Engineering an antibody Fv against a BolA family protein

The target is a BolA family transcriptional regulator from Gammaproteobacteria, possibly a single domain of the full protein. The site considered here spans its strands, nearby helix residues and the C-terminal tail.

Target sequence: MLDKNIKKILEDNINEAVVEVTGDGSKYTVKIISDVFTGKSKLARHKIIYSYLNKYIQSGEIHALTIISMTKNEISDYS

Starting Fv sequence: VH: QVQLKQSGPGLVQPSQSLSITCTVSGFSLTSHPVHWVRQSPGKGLEWLGVISRSGSSLYNTPFTSRLSINKDNSKSQVFFKMNSLQSNDTAIYYCARAGFRGTLNLQYWGQGTLVTVSA VL: DILLTQSPVILSVSPGERVSFSCRASQSISYSLHWYQQRTNGSPRLLIKYASTLVDGIPSRFSGSGSGTDFTLSINSVESEDIADYYCQQDGRFPLTFGAGTKLELK

Numbering runs sequentially along each chain. Binder residues are marked heavy or light, and all others belong to the target. Every structure and binding effect described here is computed rather than measured. Each variant is made from the running best, initially the starting Fv, which has no reliably predicted position on the target.

Following heavy L104N, light T53S and light D91E, predicted binding to the target is greatly enhanced. The Fv now settles into a defined pose, with light S53 resting against target T22 and heavy N104 grazing Y78 and S79. Light E91 makes no lasting contact. These modest interactions do not explain so large a gain, and no mutation can be singled out. All three are carried forward.

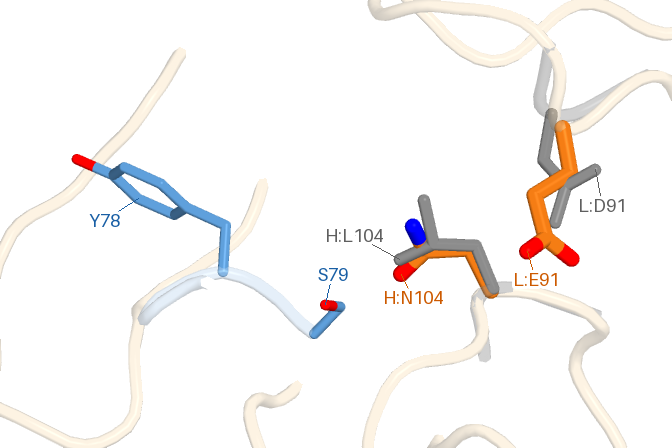
Heavy L104N and light D91E with target Y78 and S79, the old binder laid onto the new pose, showing old side chains in gray, new ones in orange and target residues in blue. Here and below, any dashes link polar atoms that lie close in one sampled model; some don't hold up in repeat predictions, and the text doesn't count them.

The heavy V50W, heavy L58M and light F94L variant is predicted to bind much less strongly. All three original side chains lie against target Y78, and with them replaced the Fv has no dependable pose. Reshaping several walls of this hydrophobic pocket at once probably spoils its fit around the tyrosine ring. The mutations are discarded.

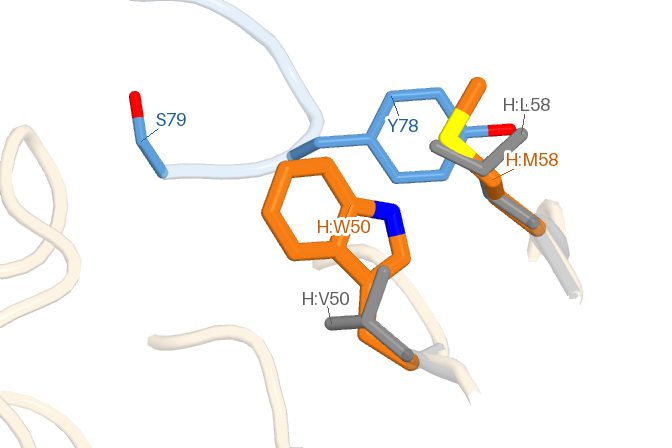
Heavy V50W and L58M, laid onto the earlier pose, with target Y78 and S79.

Relative to the running best, light D56G makes the Fv a poorer predicted binder. The aspartate, in CDR-L2, forms a salt bridge with target K4, whereas glycine makes no persistent contact. Since this is the only mutation, loss of the charge pair is a reasonable explanation. Light D56 stays.

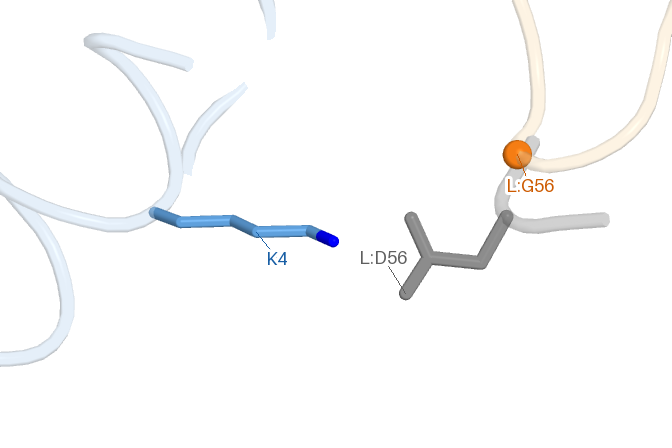
Light D56G with target K4.

With heavy S52R and light F94L, the binder is expected to hold the target far less firmly. Heavy S52 hydrogen-bonds to target D77 and sits against both D77 and Y78, while light F94 also touches Y78. The variant cannot be placed with confidence and is dropped. Arginine might seem a natural partner for aspartate, but it may be too long for this space, and the smaller light-chain residue may also contribute.

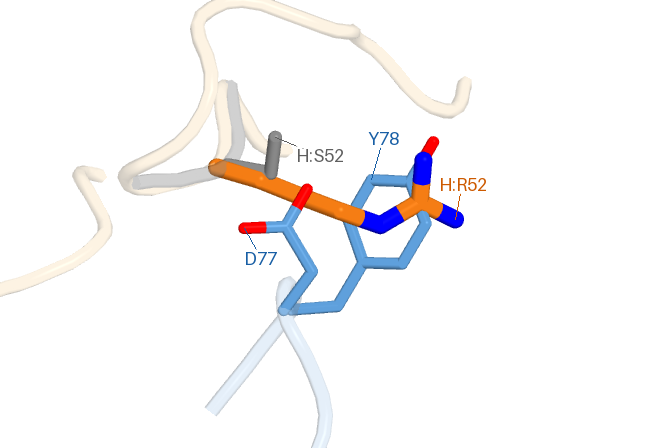
Heavy S52R, laid onto the earlier pose, with target D77 and Y78.

Heavy S52G, S57G and R101N, applied together, yield a tighter predicted binder. Heavy G52 gives up the serine's hydrogen bond to target D77, while heavy G57 retains a backbone bond to Y78. Heavy N101 only brushes I33, I75 and S79, where arginine lay against the isoleucines. The gains appear elsewhere: heavy R53 now meets I75 and bonds through its backbone to D77, and heavy N104 bonds to S79. Smaller side chains may let the loops settle closer to the tail. This variant becomes the running best.

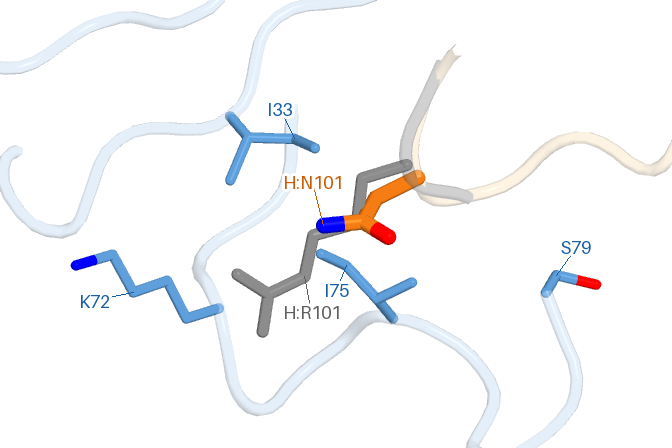
Heavy R101N with target I33, K72, I75 and S79.

The heavy T103S variant is about the same as the running best in predicted binding. In CDR-H3, the threonine leans on target K31. Serine forms a hydrogen bond to that lysine instead, and the backbone of heavy G102 bonds to it as well. The polar gain appears to offset the lost packing and no more, so the mutation is not adopted.

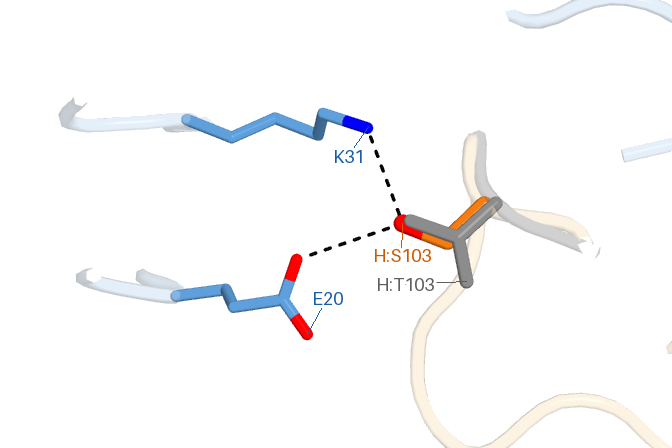
Heavy T103S with target E20 and K31.

Following heavy N101W and G102Q, modelled binding is enhanced. Where asparagine hardly reached the surface, heavy W101 covers target V18, I33 and I75, a hydrophobic patch well suited to a broad ring. Heavy Q102 keeps the glycine's backbone pairing with S79 and adds packing against M70, a hydrogen bond to the backbone of S76, and a bond from its own backbone to K31.

Elsewhere, light S52 comes to rest on target D24, while heavy N104 loses its bond to S79 and light F94 its contact with Y78. The richer CDR-H3 contacts probably outweigh these losses, although the credit cannot be divided between the mutations. Both are carried forward.

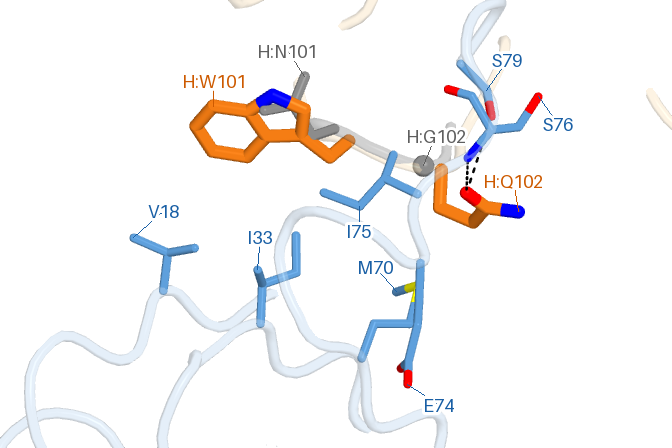
Heavy N101W and G102Q with target V18, I33, M70, E74, I75, S76 and S79.

The heavy P33Y variant is expected to bind much less strongly. This CDR-H1 proline fits against target Y78 and S79, and replacing it is enough to leave the complex without a settled pose. A compact residue probably leaves room for the end of the target chain that a tyrosine would fill. The proline is kept.

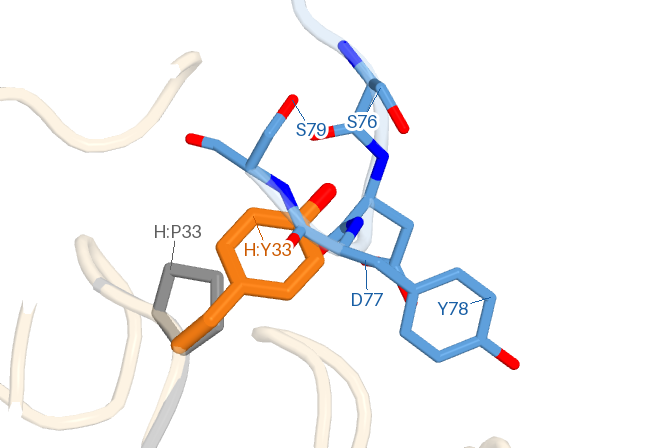
Heavy P33Y, laid onto the earlier pose, with target S76, D77, Y78 and S79.

Relative to the running best, heavy S56V, heavy F100H and light K49N make the Fv a far poorer predicted binder. Before mutation, heavy S56 touches target Y78, heavy F100 lies across V18, V19, E20, K31 and I33, and the framework residue light K49 forms a salt bridge with E20 while resting on T22. Afterward, no reliable pose emerges. Histidine is more polar than phenylalanine and asparagine lacks the lysine's charge, so either could loosen the grip on the strands. None is retained.

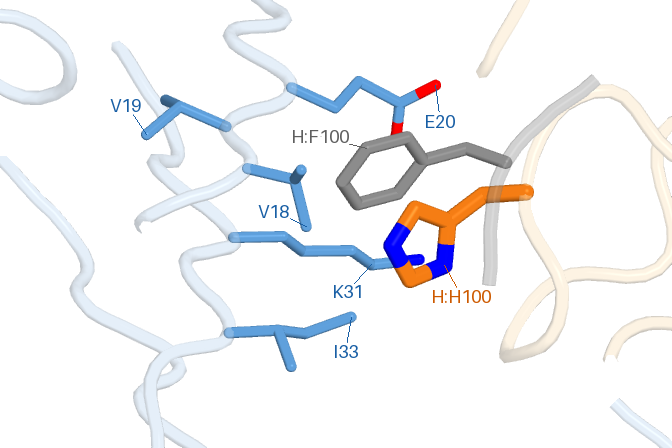
Heavy F100H, laid onto the earlier pose, with target V18, V19, E20, K31 and I33.

With heavy G52L, S54T and F100Y, the binder is predicted to hold the target much less firmly. Heavy G52 skims target D77 and Y78, heavy S54 bonds to D77 through both backbone and side chain, and heavy F100 covers the strands. The variant's placement becomes uncertain, and it is set aside. Each mutation adds atoms, so crowding is plausible: even a methyl or hydroxyl group can disturb a close fit.

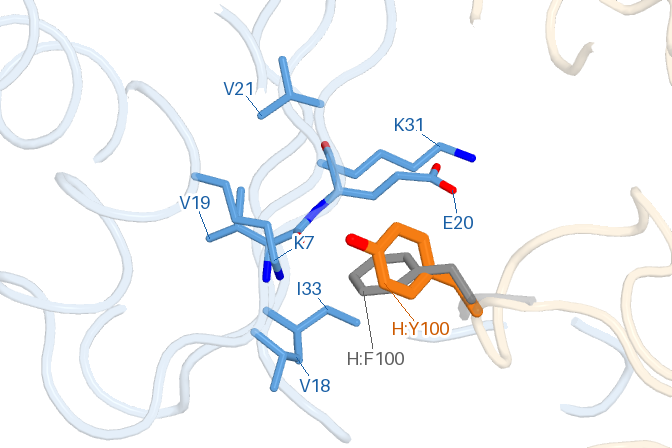
Heavy F100Y, laid onto the earlier pose, with target K7, V18, V19, E20, V21, K31 and I33.

Heavy S54L and light S53L, applied to this binder, yield a far looser predicted complex. The heavy-chain serine hydrogen-bonds to target D77, and the light-chain serine sits against T22. With leucines in their place, the pose is no longer well defined. Putting a nonpolar group beside the aspartate is one likely cost, and extra bulk beside T22 may be another. Both serines stay.

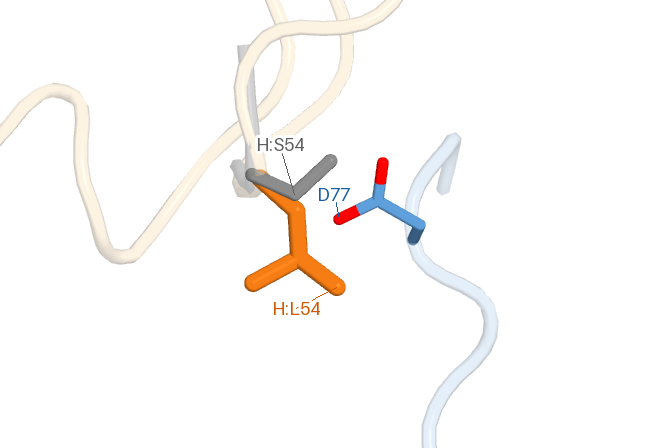
Heavy S54L, laid onto the earlier pose, with target D77.

The heavy P33R and light D56E variant is computed to be a much weaker binder than the running best. It has no convincing pose and is rejected. In the running best, heavy P33 supports target Y78 and S79, while light D56 now only grazes K4. Because glutamate preserves the charge at that marginal contact, suspicion falls on the bulky arginine, in keeping with the result for heavy P33Y.

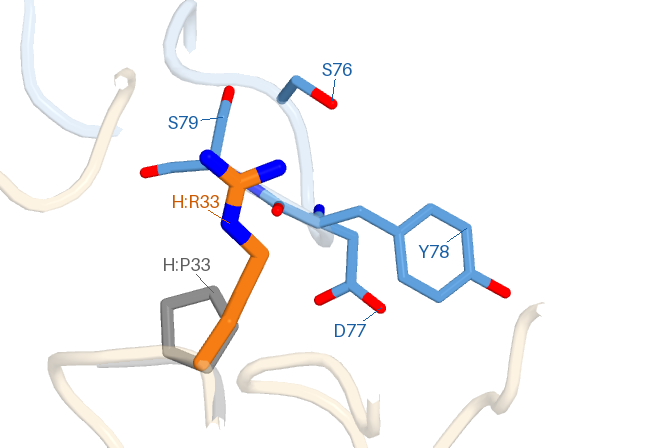
Heavy P33R, laid onto the earlier pose, with target S76, D77, Y78 and S79.

Following heavy V50F, G52Y and F100K, predicted binding is sharply reduced. Heavy V50 lines the pocket for target Y78, heavy G52 lies lightly beside D77 and Y78, and heavy F100 spans the strand surface around V18 and I33. The variant finds no clear position. The new rings may crowd the tail, while lysine brings a charge to a partly hydrophobic patch. The running best is unchanged.

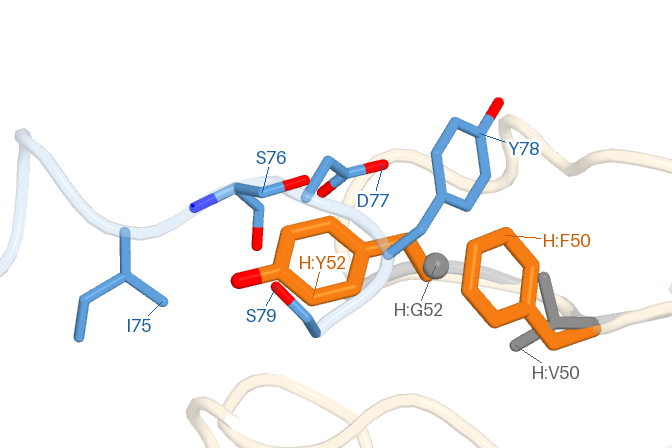
Heavy V50F and G52Y, laid onto the earlier pose, with target I75, S76, D77, Y78 and S79.

The heavy S54K, heavy S56W and light D56Q variant is modelled as binding far less strongly. The original residues respectively hydrogen-bond to target D77, rest against Y78 and brush K4. Their replacements give no trustworthy pose and are discarded. Lysine could in principle pair with D77, but large side chains may simply not fit this turn of CDR-H2.

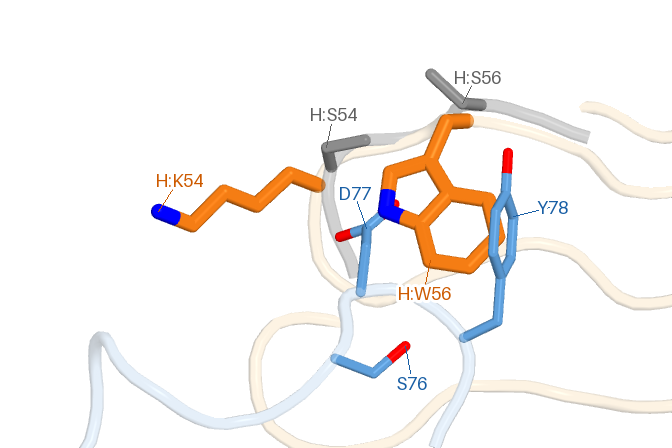
Heavy S54K and S56W, laid onto the earlier pose, with target S76, D77 and Y78.

Relative to the running best, heavy R53P, S54T and G57L make the Fv a much poorer predicted binder. Heavy R53 bonds to the backbone of target I75 and S76 and uses its own backbone to hold D77, which heavy S54 also engages. Heavy G57 lightly touches Y78. Proline has neither the arginine's reach nor a backbone NH, so it could disrupt this network, although its effect is not isolated. The variant lacks a defined pose and is dropped.

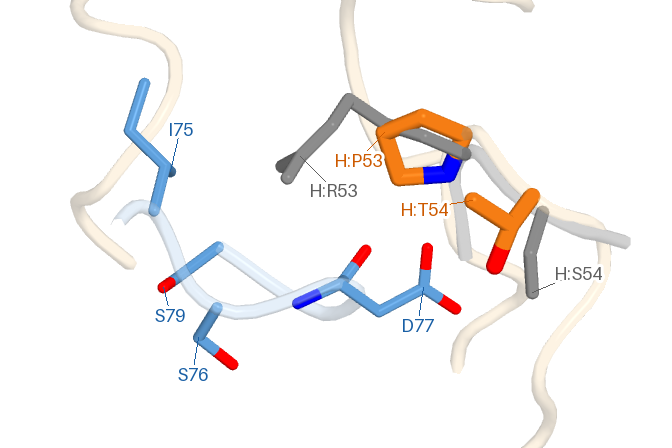
Heavy R53P and S54T, laid onto the earlier pose, with target I75, S76, D77 and S79.

With heavy P33T, R53Y and S54G, the binder is expected to hold the target far less firmly. These mutations remove the proline against target Y78 and S79, the arginine that bonds to I75 and S76, and the hydroxyl that bonds to D77. No dependable pose remains, plausibly because the tail loses support along its whole length. The original residues are kept.

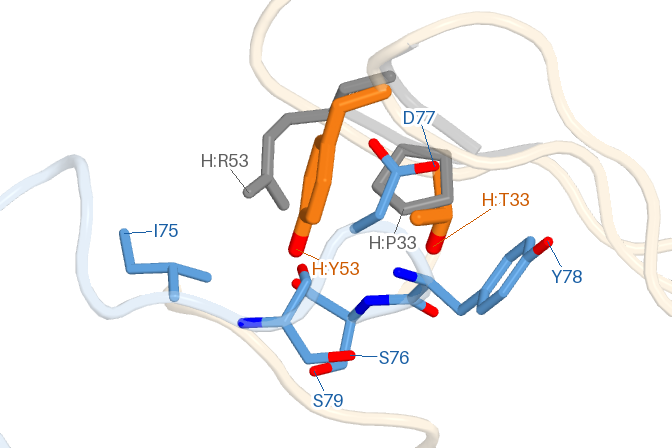
Heavy P33T and R53Y, laid onto the earlier pose, with target I75, S76, D77, Y78 and S79.

Heavy T103S, applied to the present running best, yields a tighter predicted binder. Here the threonine only skims target K31 and S79, whereas serine hydrogen-bonds to K31, and light F94 regains its contact with Y78. The same mutation was neutral before heavy W101 and Q102 arrived, when threonine still rested against K31. There now seems to be little packing to give up, which shows how a mutation's value can depend on its neighbours. Heavy S103 is carried forward.

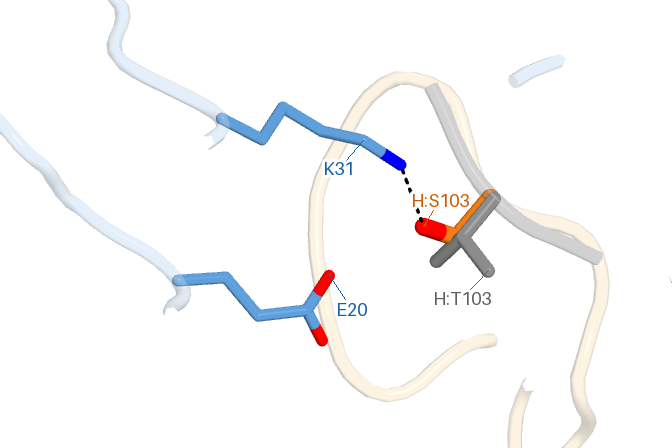
Heavy T103S with target E20 and K31.

The heavy W101L, light K49S and light D56L variant is predicted to be a much weaker binder than the running best. Heavy L101 contacts target V18, E20, K31 and I33, with backbone bonds to E20 and K31, but misses the I75 that tryptophan reached. Neither new light-chain residue keeps a stable contact, so the E20 salt bridge, the packing of light K49 on T22 and the faint touch on K4 disappear.

Along the tail, heavy R53 loses its bond to I75 and heavy S56 and G57 release Y78, although heavy Q102 meets I75 and heavy N104 bonds to S79. The new contacts apparently cannot repay losses on both strands and tail, and the variant is discarded.

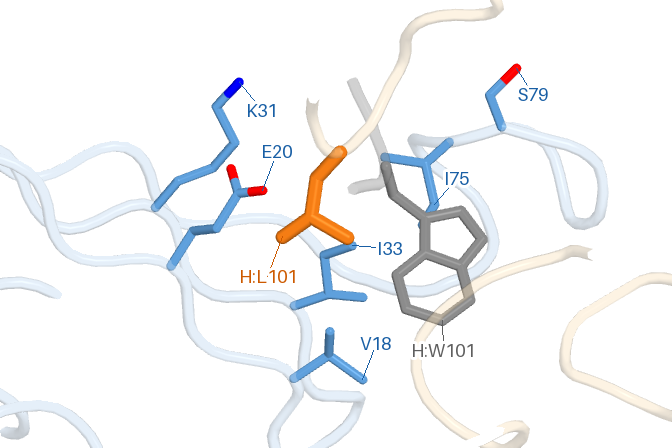
Heavy W101L with target V18, E20, K31, I33, I75 and S79.

The best design overall carries heavy S52G, S57G, R101W, G102Q, T103S and L104N, together with light T53S and D91E. Its interface is confidently modelled, and its predicted binding is far better than that of the starting Fv.

Final Fv sequence: VH: QVQLKQSGPGLVQPSQSLSITCTVSGFSLTSHPVHWVRQSPGKGLEWLGVIGRSGSGLYNTPFTSRLSINKDNSKSQVFFKMNSLQSNDTAIYYCARAGFWQSNNLQYWGQGTLVTVSA VL: DILLTQSPVILSVSPGERVSFSCRASQSISYSLHWYQQRTNGSPRLLIKYASSLVDGIPSRFSGSGSGTDFTLSINSVESEDIADYYCQQEGRFPLTFGAGTKLELK

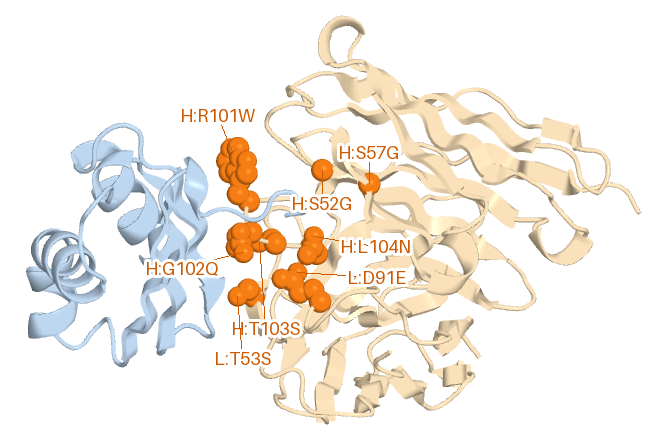
The whole final complex, with the target in pale blue, the binder in pale orange and side chains that differ from the start as orange spheres.

The predictions favor a binder that holds both the target's strands and its C-terminal tail. On the strands, they favor hydrophobic aromatic side chains at heavy 100 and 101, covering V18 and I33 and reaching to I75. Polar partners surround this patch: heavy Q102 links K31 to the tail, heavy S103 and light Y50 hydrogen-bond to K31, light K49 supplies a positive charge for E20, and a small light S53 fits against T22 and bonds to the backbone of G23. Aspartate at light 56 is preferred to glycine, though its contact with K4 fades in later designs.

At the tail, the predictions favor heavy R53 and S54 for hydrogen bonding from I75 to D77, small residues at heavy 52, 56 and 57, and a pocket for Y78 built from heavy P33, V50 and L58 and light F94. They disfavor bulk at heavy 33 or at the small CDR-H2 positions, replacement of heavy F100, and removal of the partners of D77 and E20. Of these cautions, only the one at heavy 33 rests on a mutation tested alone; the others are inferred from combined changes.